# Side-chain substitutions in a minibinder for a NUDIX domain protein

The target is a NUDIX domain-containing protein from Rhodobacterales: MSELTHIWRPRPVIRAVAIGVVWRDDRILVAAVTDDNGHIKGWRPLGGGIEFGETAEAALVREFAEELQAQIKPIRQIAVMQNLFAHQGDRGHEIVFVIESELTTPGLAEAESFILEDSGARVRAAWRPLDEFRSERAELFPDGLLSLL

The starting design is a minibinder of 92 residues: SKQEKGFYQAMDEIYFYMLENPDLVSEEDREELIKNMNKDNKTKEELLEFIDLLKEIAQIFIDSPKVSEENKEYFKEQIELLEEFQEYVKSQ

Computed backbone of the complex, before any changes:
């Protein structure tokens, strides 16, 4: 029997990343952030690294297309954040472009929670109401993102 | 509340583990859990029944020879969180 375990450590570099705030009514599309045992620590909007020569919006469109087989339309850049964080004993540093976007493909699951494939790993994904994070029933990453929404 | 946060944690862990390991539960149990995960505005009675379903499914994981001892112990902890929330709900 295989277990879905995603062991990841931030590298000691500053990364430029784009994340997509994708709405469905009062819900946003997020992926689980897990510890080394696969247990959920919290949730984060989907996205990925910005490649050399790429705008944040282009990176986001590419990441959704490549990793999620989904098309999005960027609407507006909400903010640029600094994300200094700790994950499983290592420190990470990101410059995060927060981009409100619309999903233009039908076909991400209609279920509230589902599994996606991302770079060969299984990712726990969900449409979560924003109020869940505001009422502190779960954590939204990066820290500070919730206050921008 | 602390009990409410524990419930949502246990619910997510049980649900996603079931999705990741579809052979562990019957199709009927899977469909019932999915139905409950998607239902808004549960009555108190419906919520208590949902908690019981989550505990039942977690117990299936605990009883399975396909599940590691580490994961069995983890799901015992999730059942404890569900029981704490269940008592909280009954007291309301």

The site spans target strands bearing Trp43, Ser113, Phe114 and Ile115, a loop bearing His39 and Ile40, and several arginines. The binder meets it mainly through helix 1. All structures and binding outcomes here come from computation, and none has been measured in an experiment.

Each candidate makes one substitution in the parent sequence, the best design so far, and is compared with it.

## Helix 1 and the loop before helix 4

The first candidate changes binder Glu20 to Ala and is predicted to bind far more weakly. In helix 1, Glu20 rests against target Leu4 and forms a salt bridge with target Arg124. Alanine keeps the Leu4 contact but cannot pair with arginine, which probably explains much of the loss. Binder Phe16 also leaves target Ile115, and binder Asp40 parts from target Arg27. Glu20 stays.

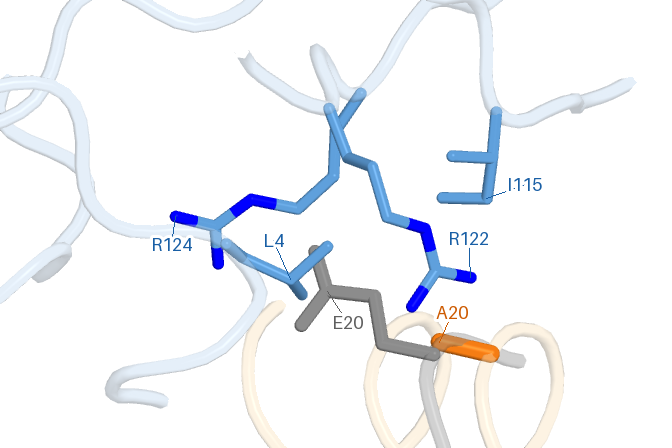
Binder Glu20 to Ala, with the old side chain in gray, the new one in orange, and target Leu4, Ile115, Arg122 and Arg124 in blue. The close-ups each come from a single predicted structure, whose polar contacts are dashed; a bond that most other predictions lack is treated as absent in the text.

Changing binder Lys66 to Glu leaves predicted binding about the same. The loop lysine lies against target Met1, whereas glutamate finds no lasting partner. That contact appears dispensable, and the parent sequence is retained.

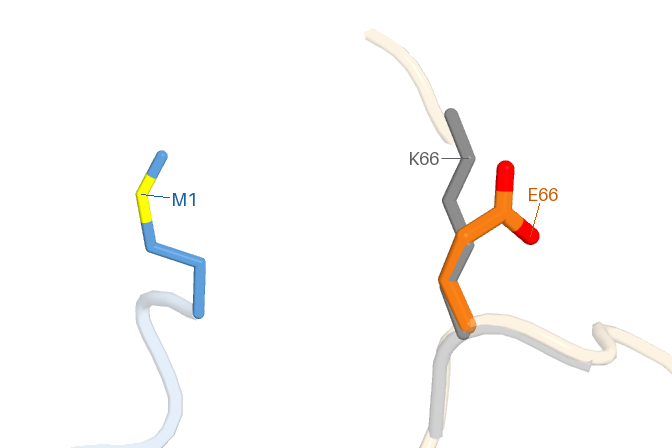
Binder Lys66 to Glu, shown with target Met1.

With binder Leu19 to Phe, the candidate is predicted to bind much more weakly and is set aside. Leucine, in helix 1, sits against target Ile115, but phenylalanine makes no consistent contact with the target. Both are hydrophobic, so the difficulty may lie in the size and rigidity of the ring.

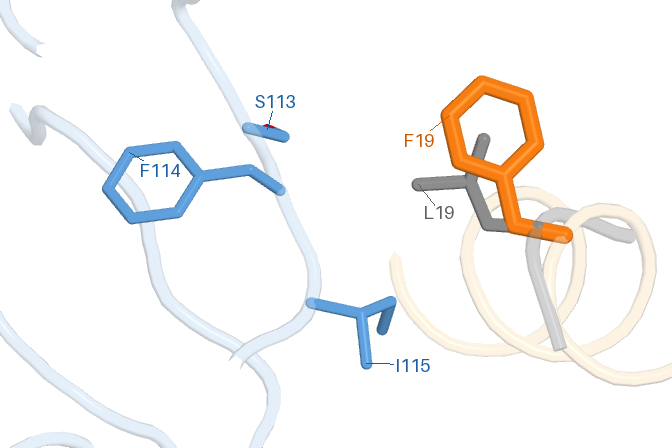
Binder Leu19 to Phe, with target Ser113, Phe114 and Ile115.

Binder Ser68 to Tyr makes no appreciable difference to predicted binding. The loop serine only grazes target Glu3, and tyrosine just brushes target Met1 and Ser2. Binder Glu20 gains a contact with target Arg122 without evident benefit, and Ser68 remains.

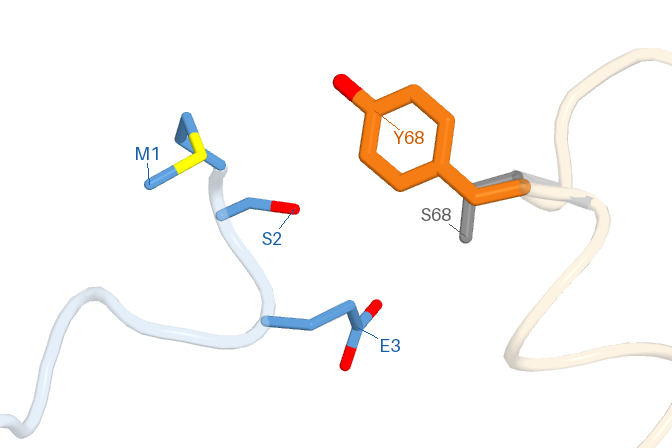
Binder Ser68 to Tyr, with target Met1, Ser2 and Glu3.

## Around target His39 and Glu112

The candidate carrying binder Tyr74 to Phe is predicted to bind more tightly. Either ring, projecting from helix 4, lies against target His39, so the contacts do not explain the gain. One possibility is that the tyrosine hydroxyl gives up some contact with water without gaining a hydrogen bond in return. Phe74 enters the parent sequence.

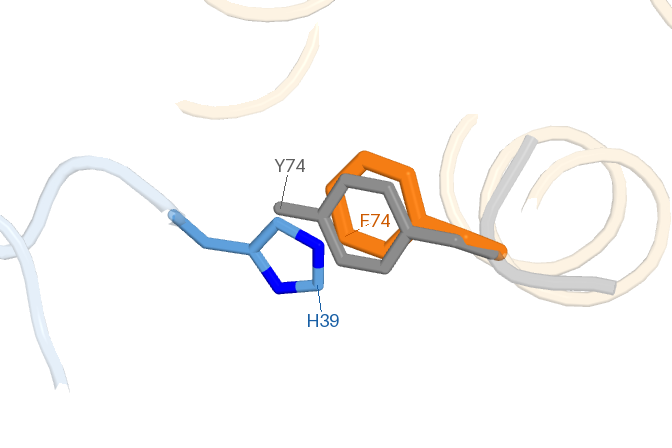
Binder Tyr74 to Phe, shown with target His39.

For binder Asn38 to Asp, predicted binding is essentially unchanged. Both residues, in helix 2, make only glancing contact with target Glu112. The added negative charge appears to be tolerated, but it is not carried forward.

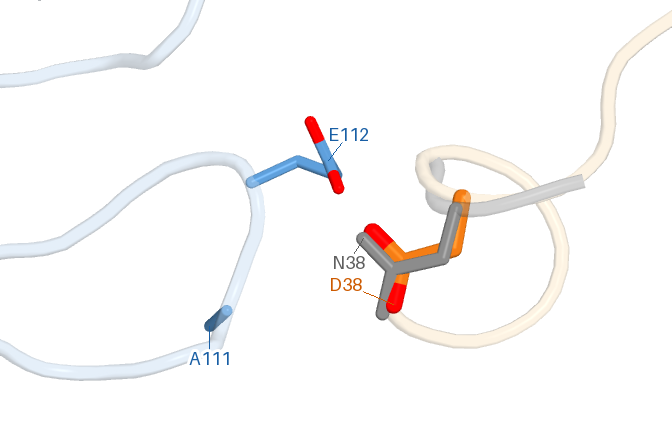
Binder Asn38 to Asp, with target Ala111 and Glu112.

Binder Glu13 to Leu gives a candidate predicted to bind far more weakly. From helix 1, glutamate lies along target His39 and Ile40, hydrogen bonds to the Ile40 backbone and pairs with target Arg124. Leucine preserves the packing but can make neither polar interaction. New contacts from binder Gln9 to target His39, and from binder Tyr17 and Asn71 to target Leu4, do not compensate. The carboxylate seems to be what matters, and Glu13 is kept.

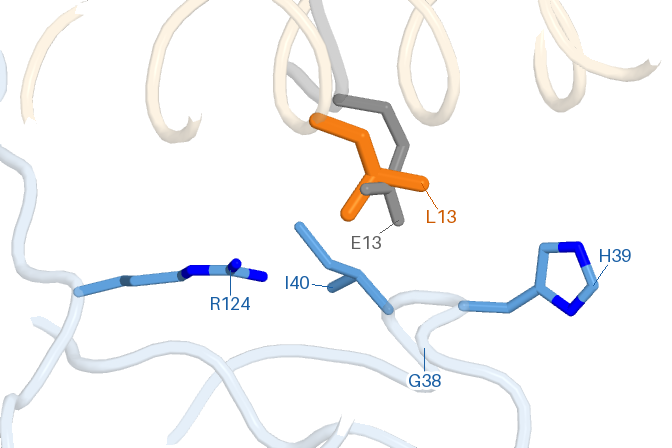
Binder Glu13 to Leu, with target Gly38, His39, Ile40 and Arg124.

## The target strand from Ser113 to Ile115

The next candidate, binder Leu19 to Tyr, is predicted to bind much more weakly. Tyrosine maintains the contact with target Ile115, although the salt bridge from binder Asp40 to target Arg27 disappears. Since phenylalanine loses Ile115 and tyrosine keeps it, that contact alone cannot account for both results. More likely, an aromatic ring fits this position less well than the smaller, branched leucine, which stays.

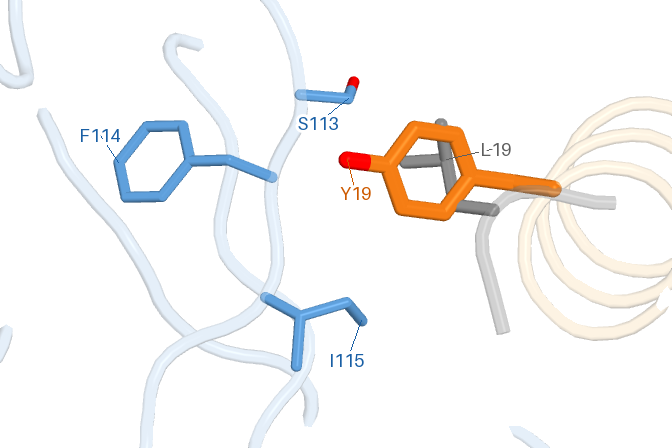
Binder Leu19 to Tyr, with target Ser113, Phe114 and Ile115.

On changing binder Phe16 to His, the design is predicted to bind far more weakly. Phenylalanine reaches from helix 1 into a patch formed by target Ile40, Trp43, Ser113, Phe114, Ile115 and Arg124. With histidine, the binder cannot be placed reliably on the target, so no new contacts can be described. A smaller, more polar ring probably cannot anchor the helix in this largely hydrophobic patch. The parent sequence keeps Phe16.

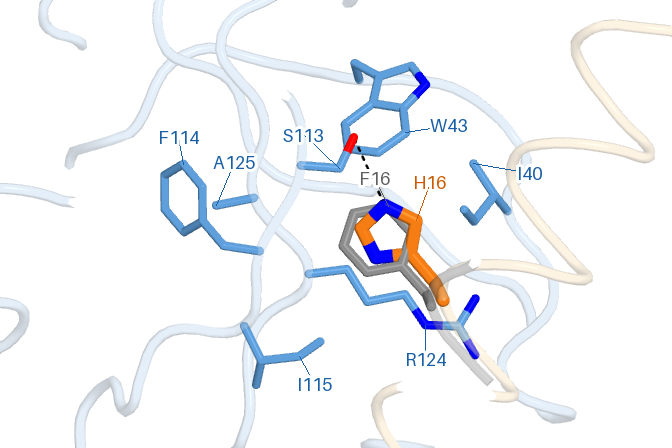
Binder Phe16 to His, with target residues including Ile40, Trp43, Phe114, Ile115 and Arg124.

Binder Tyr15 to Ile is predicted to bind about as tightly as the parent sequence. This helix 1 tyrosine leans on target Ser113 and hydrogen bonds to its backbone, while isoleucine scarcely reaches it. Binder Leu19 picks up a Ser113 contact, perhaps offsetting the loss. The bridge from binder Asp40 to target Arg27 also breaks, suggesting that its loss is not the main cause of the earlier declines. Tyr15 is retained.

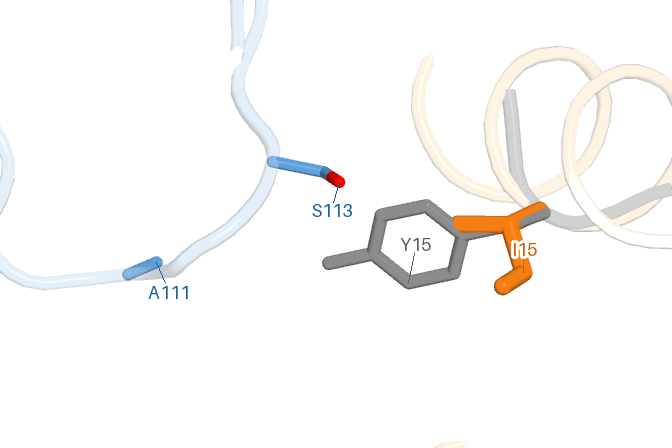
Binder Tyr15 to Ile, with target Ala111 and Ser113.

## Charged and polar borders of the site

Substituting binder Met11 to Lys yields a candidate predicted to bind more tightly. Methionine, in helix 1, has no persistent target contact. Lysine sits near target Arg128, a meeting of like charges that does not explain the improvement. Binder Tyr8 gains a contact with target Glu132, so the benefit may be indirect. Lys11 joins Phe74 in the parent sequence.

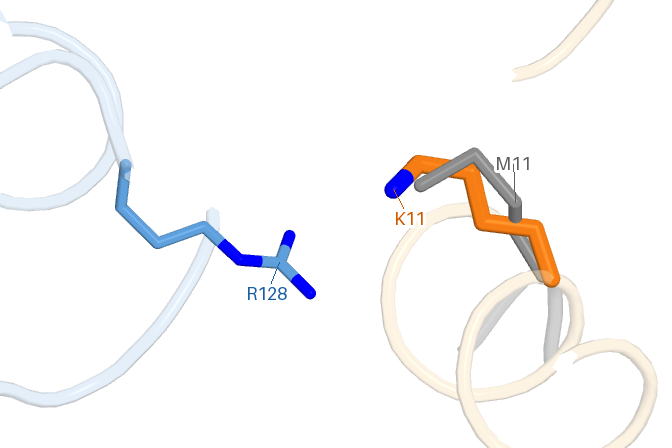
Binder Met11 to Lys, shown with target Arg128.

With binder Asn38 to Phe, the candidate is predicted to bind more weakly. In the current parent sequence, asparagine touches target Glu112 and hydrogen bonds to its backbone. Phenylalanine keeps the contact without the bond, and binder Leu19 separates from target Ile115. Given the earlier tolerance of aspartate, a small polar residue seems to suit this position better than a bulky ring. Asn38 stays.

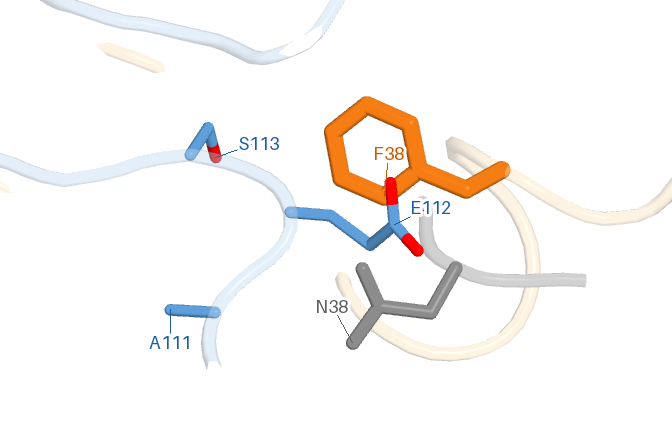
Binder Asn38 to Phe, with target Ala111, Glu112 and Ser113.

The candidate with binder Asp12 to Glu is predicted to bind more weakly. In helix 1, both acids touch target Trp43 and pair with target Arg128. Glutamate also lies along Arg128, hydrogen bonds to target Ser113 and avoids the like charge of target Glu132, so its own contacts do not explain the decline.

Elsewhere, binder Tyr8 gains a hydrogen bond to target Arg137 and binder Phe16 a contact with target Ile40. However, binder Glu4 trades its salt bridge with target Arg137 for simple packing, and binder Asn38 no longer rests against target Glu112. The longer side chain may shift the binder unfavorably, and Asp12 is kept.

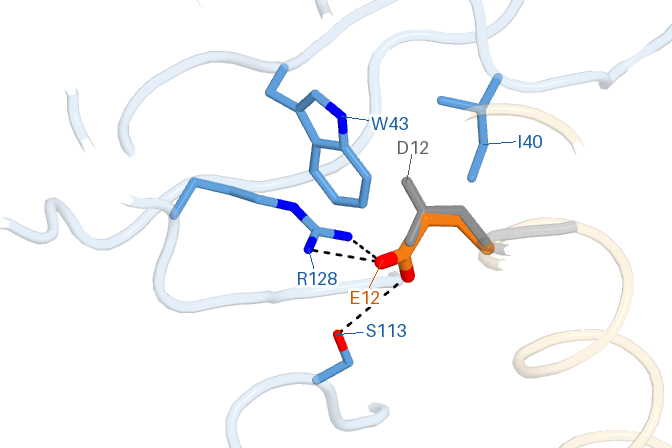
Binder Asp12 to Glu, with target Ile40, Trp43, Ser113 and Arg128.

Changing binder Asp40 to Arg leaves predicted binding much as it was. The loop aspartate forms a salt bridge with target Arg27. Arginine lies against Arg27 despite their like charges and pairs with target Glu112 instead. One ion pair may replace the other, or neither may matter much. The substitution is not adopted.

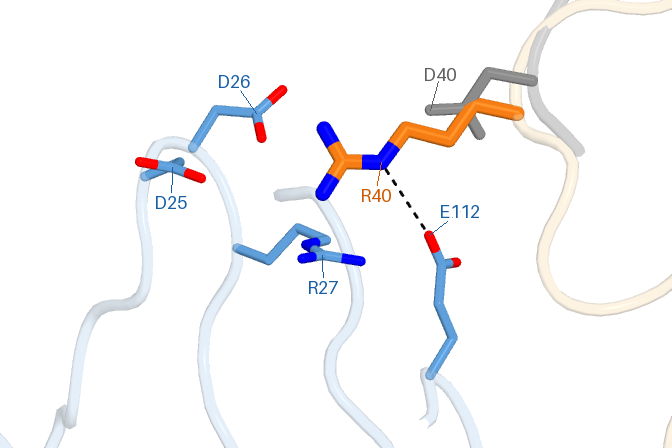
Binder Asp40 to Arg, with target Asp25, Asp26, Arg27 and Glu112.

Binder Lys5 to Arg has no clear effect on predicted binding. At this helix 1 position, both residues form a salt bridge with target Glu139. Arginine adds packing there and a hydrogen bond to the backbone of target Glu136, perhaps merely replacing bonds to water. Lys5 remains.

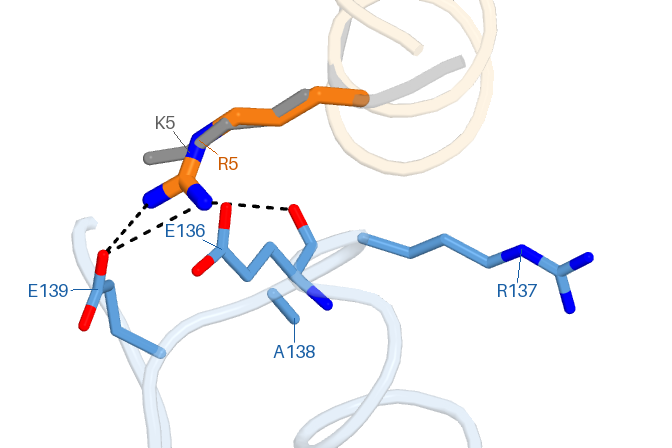
Binder Lys5 to Arg, with target Glu136, Arg137, Ala138 and Glu139.

Binder Phe74 to Asn produces a candidate predicted to bind more weakly. Asparagine still touches target His39, and binder Glu13 gains a hydrogen bond to that histidine. Because phenylalanine is favored over both asparagine and tyrosine, a broad, wholly nonpolar ring appears to be the better partner for His39. Phe74 is retained.

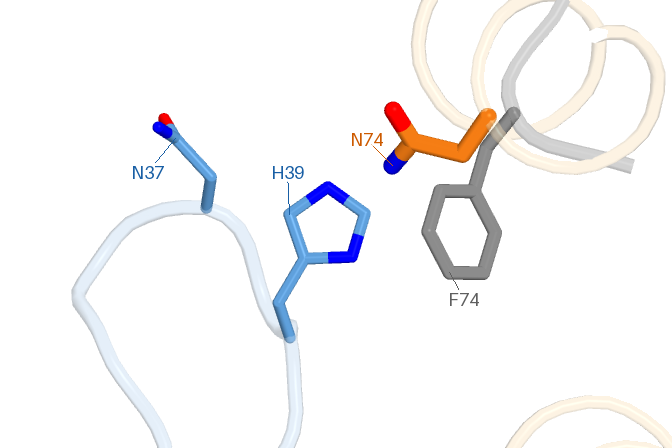
Binder Phe74 to Asn, with target Asn37 and His39.

## The interface as a whole

The best design combines binder Tyr74 to Phe with Met11 to Lys. It is predicted to bind much more tightly than the starting design, and its interface is modelled with confidence.

Its sequence is: SKQEKGFYQAKDEIYFYMLENPDLVSEEDREELIKNMNKDNKTKEELLEFIDLLKEIAQIFIDSPKVSEENKEFFKEQIELLEEFQEYVKSQ

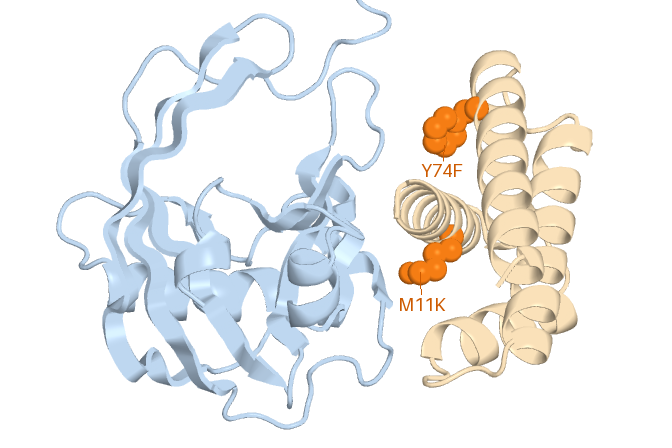
The final complex, with the target in pale blue, the binder in pale orange, and the substituted binder side chains Lys11 and Phe74 as orange spheres.

The predictions favor a binder whose helix 1 combines hydrophobic packing with well-placed acids. Position 16 calls for a nonpolar ring against target Trp43, Phe114 and Ile115, and position 19 for leucine beside target Ile115. Binder Glu13 and Glu20 pair with target Arg124, while the shorter Asp12 is preferred opposite target Arg128. Around this core, the favored binder residues are phenylalanine at 74, a small polar side chain at 38 and, for less certain reasons, lysine at 11.

The substitutions tried at binder positions 5, 15, 40, 66 and 68 make little predicted difference. The predictions argue against removing the carboxylate at 13 or 20, lengthening it at 12, placing an aromatic ring at 19 or 38, and making 16 or 74 more polar.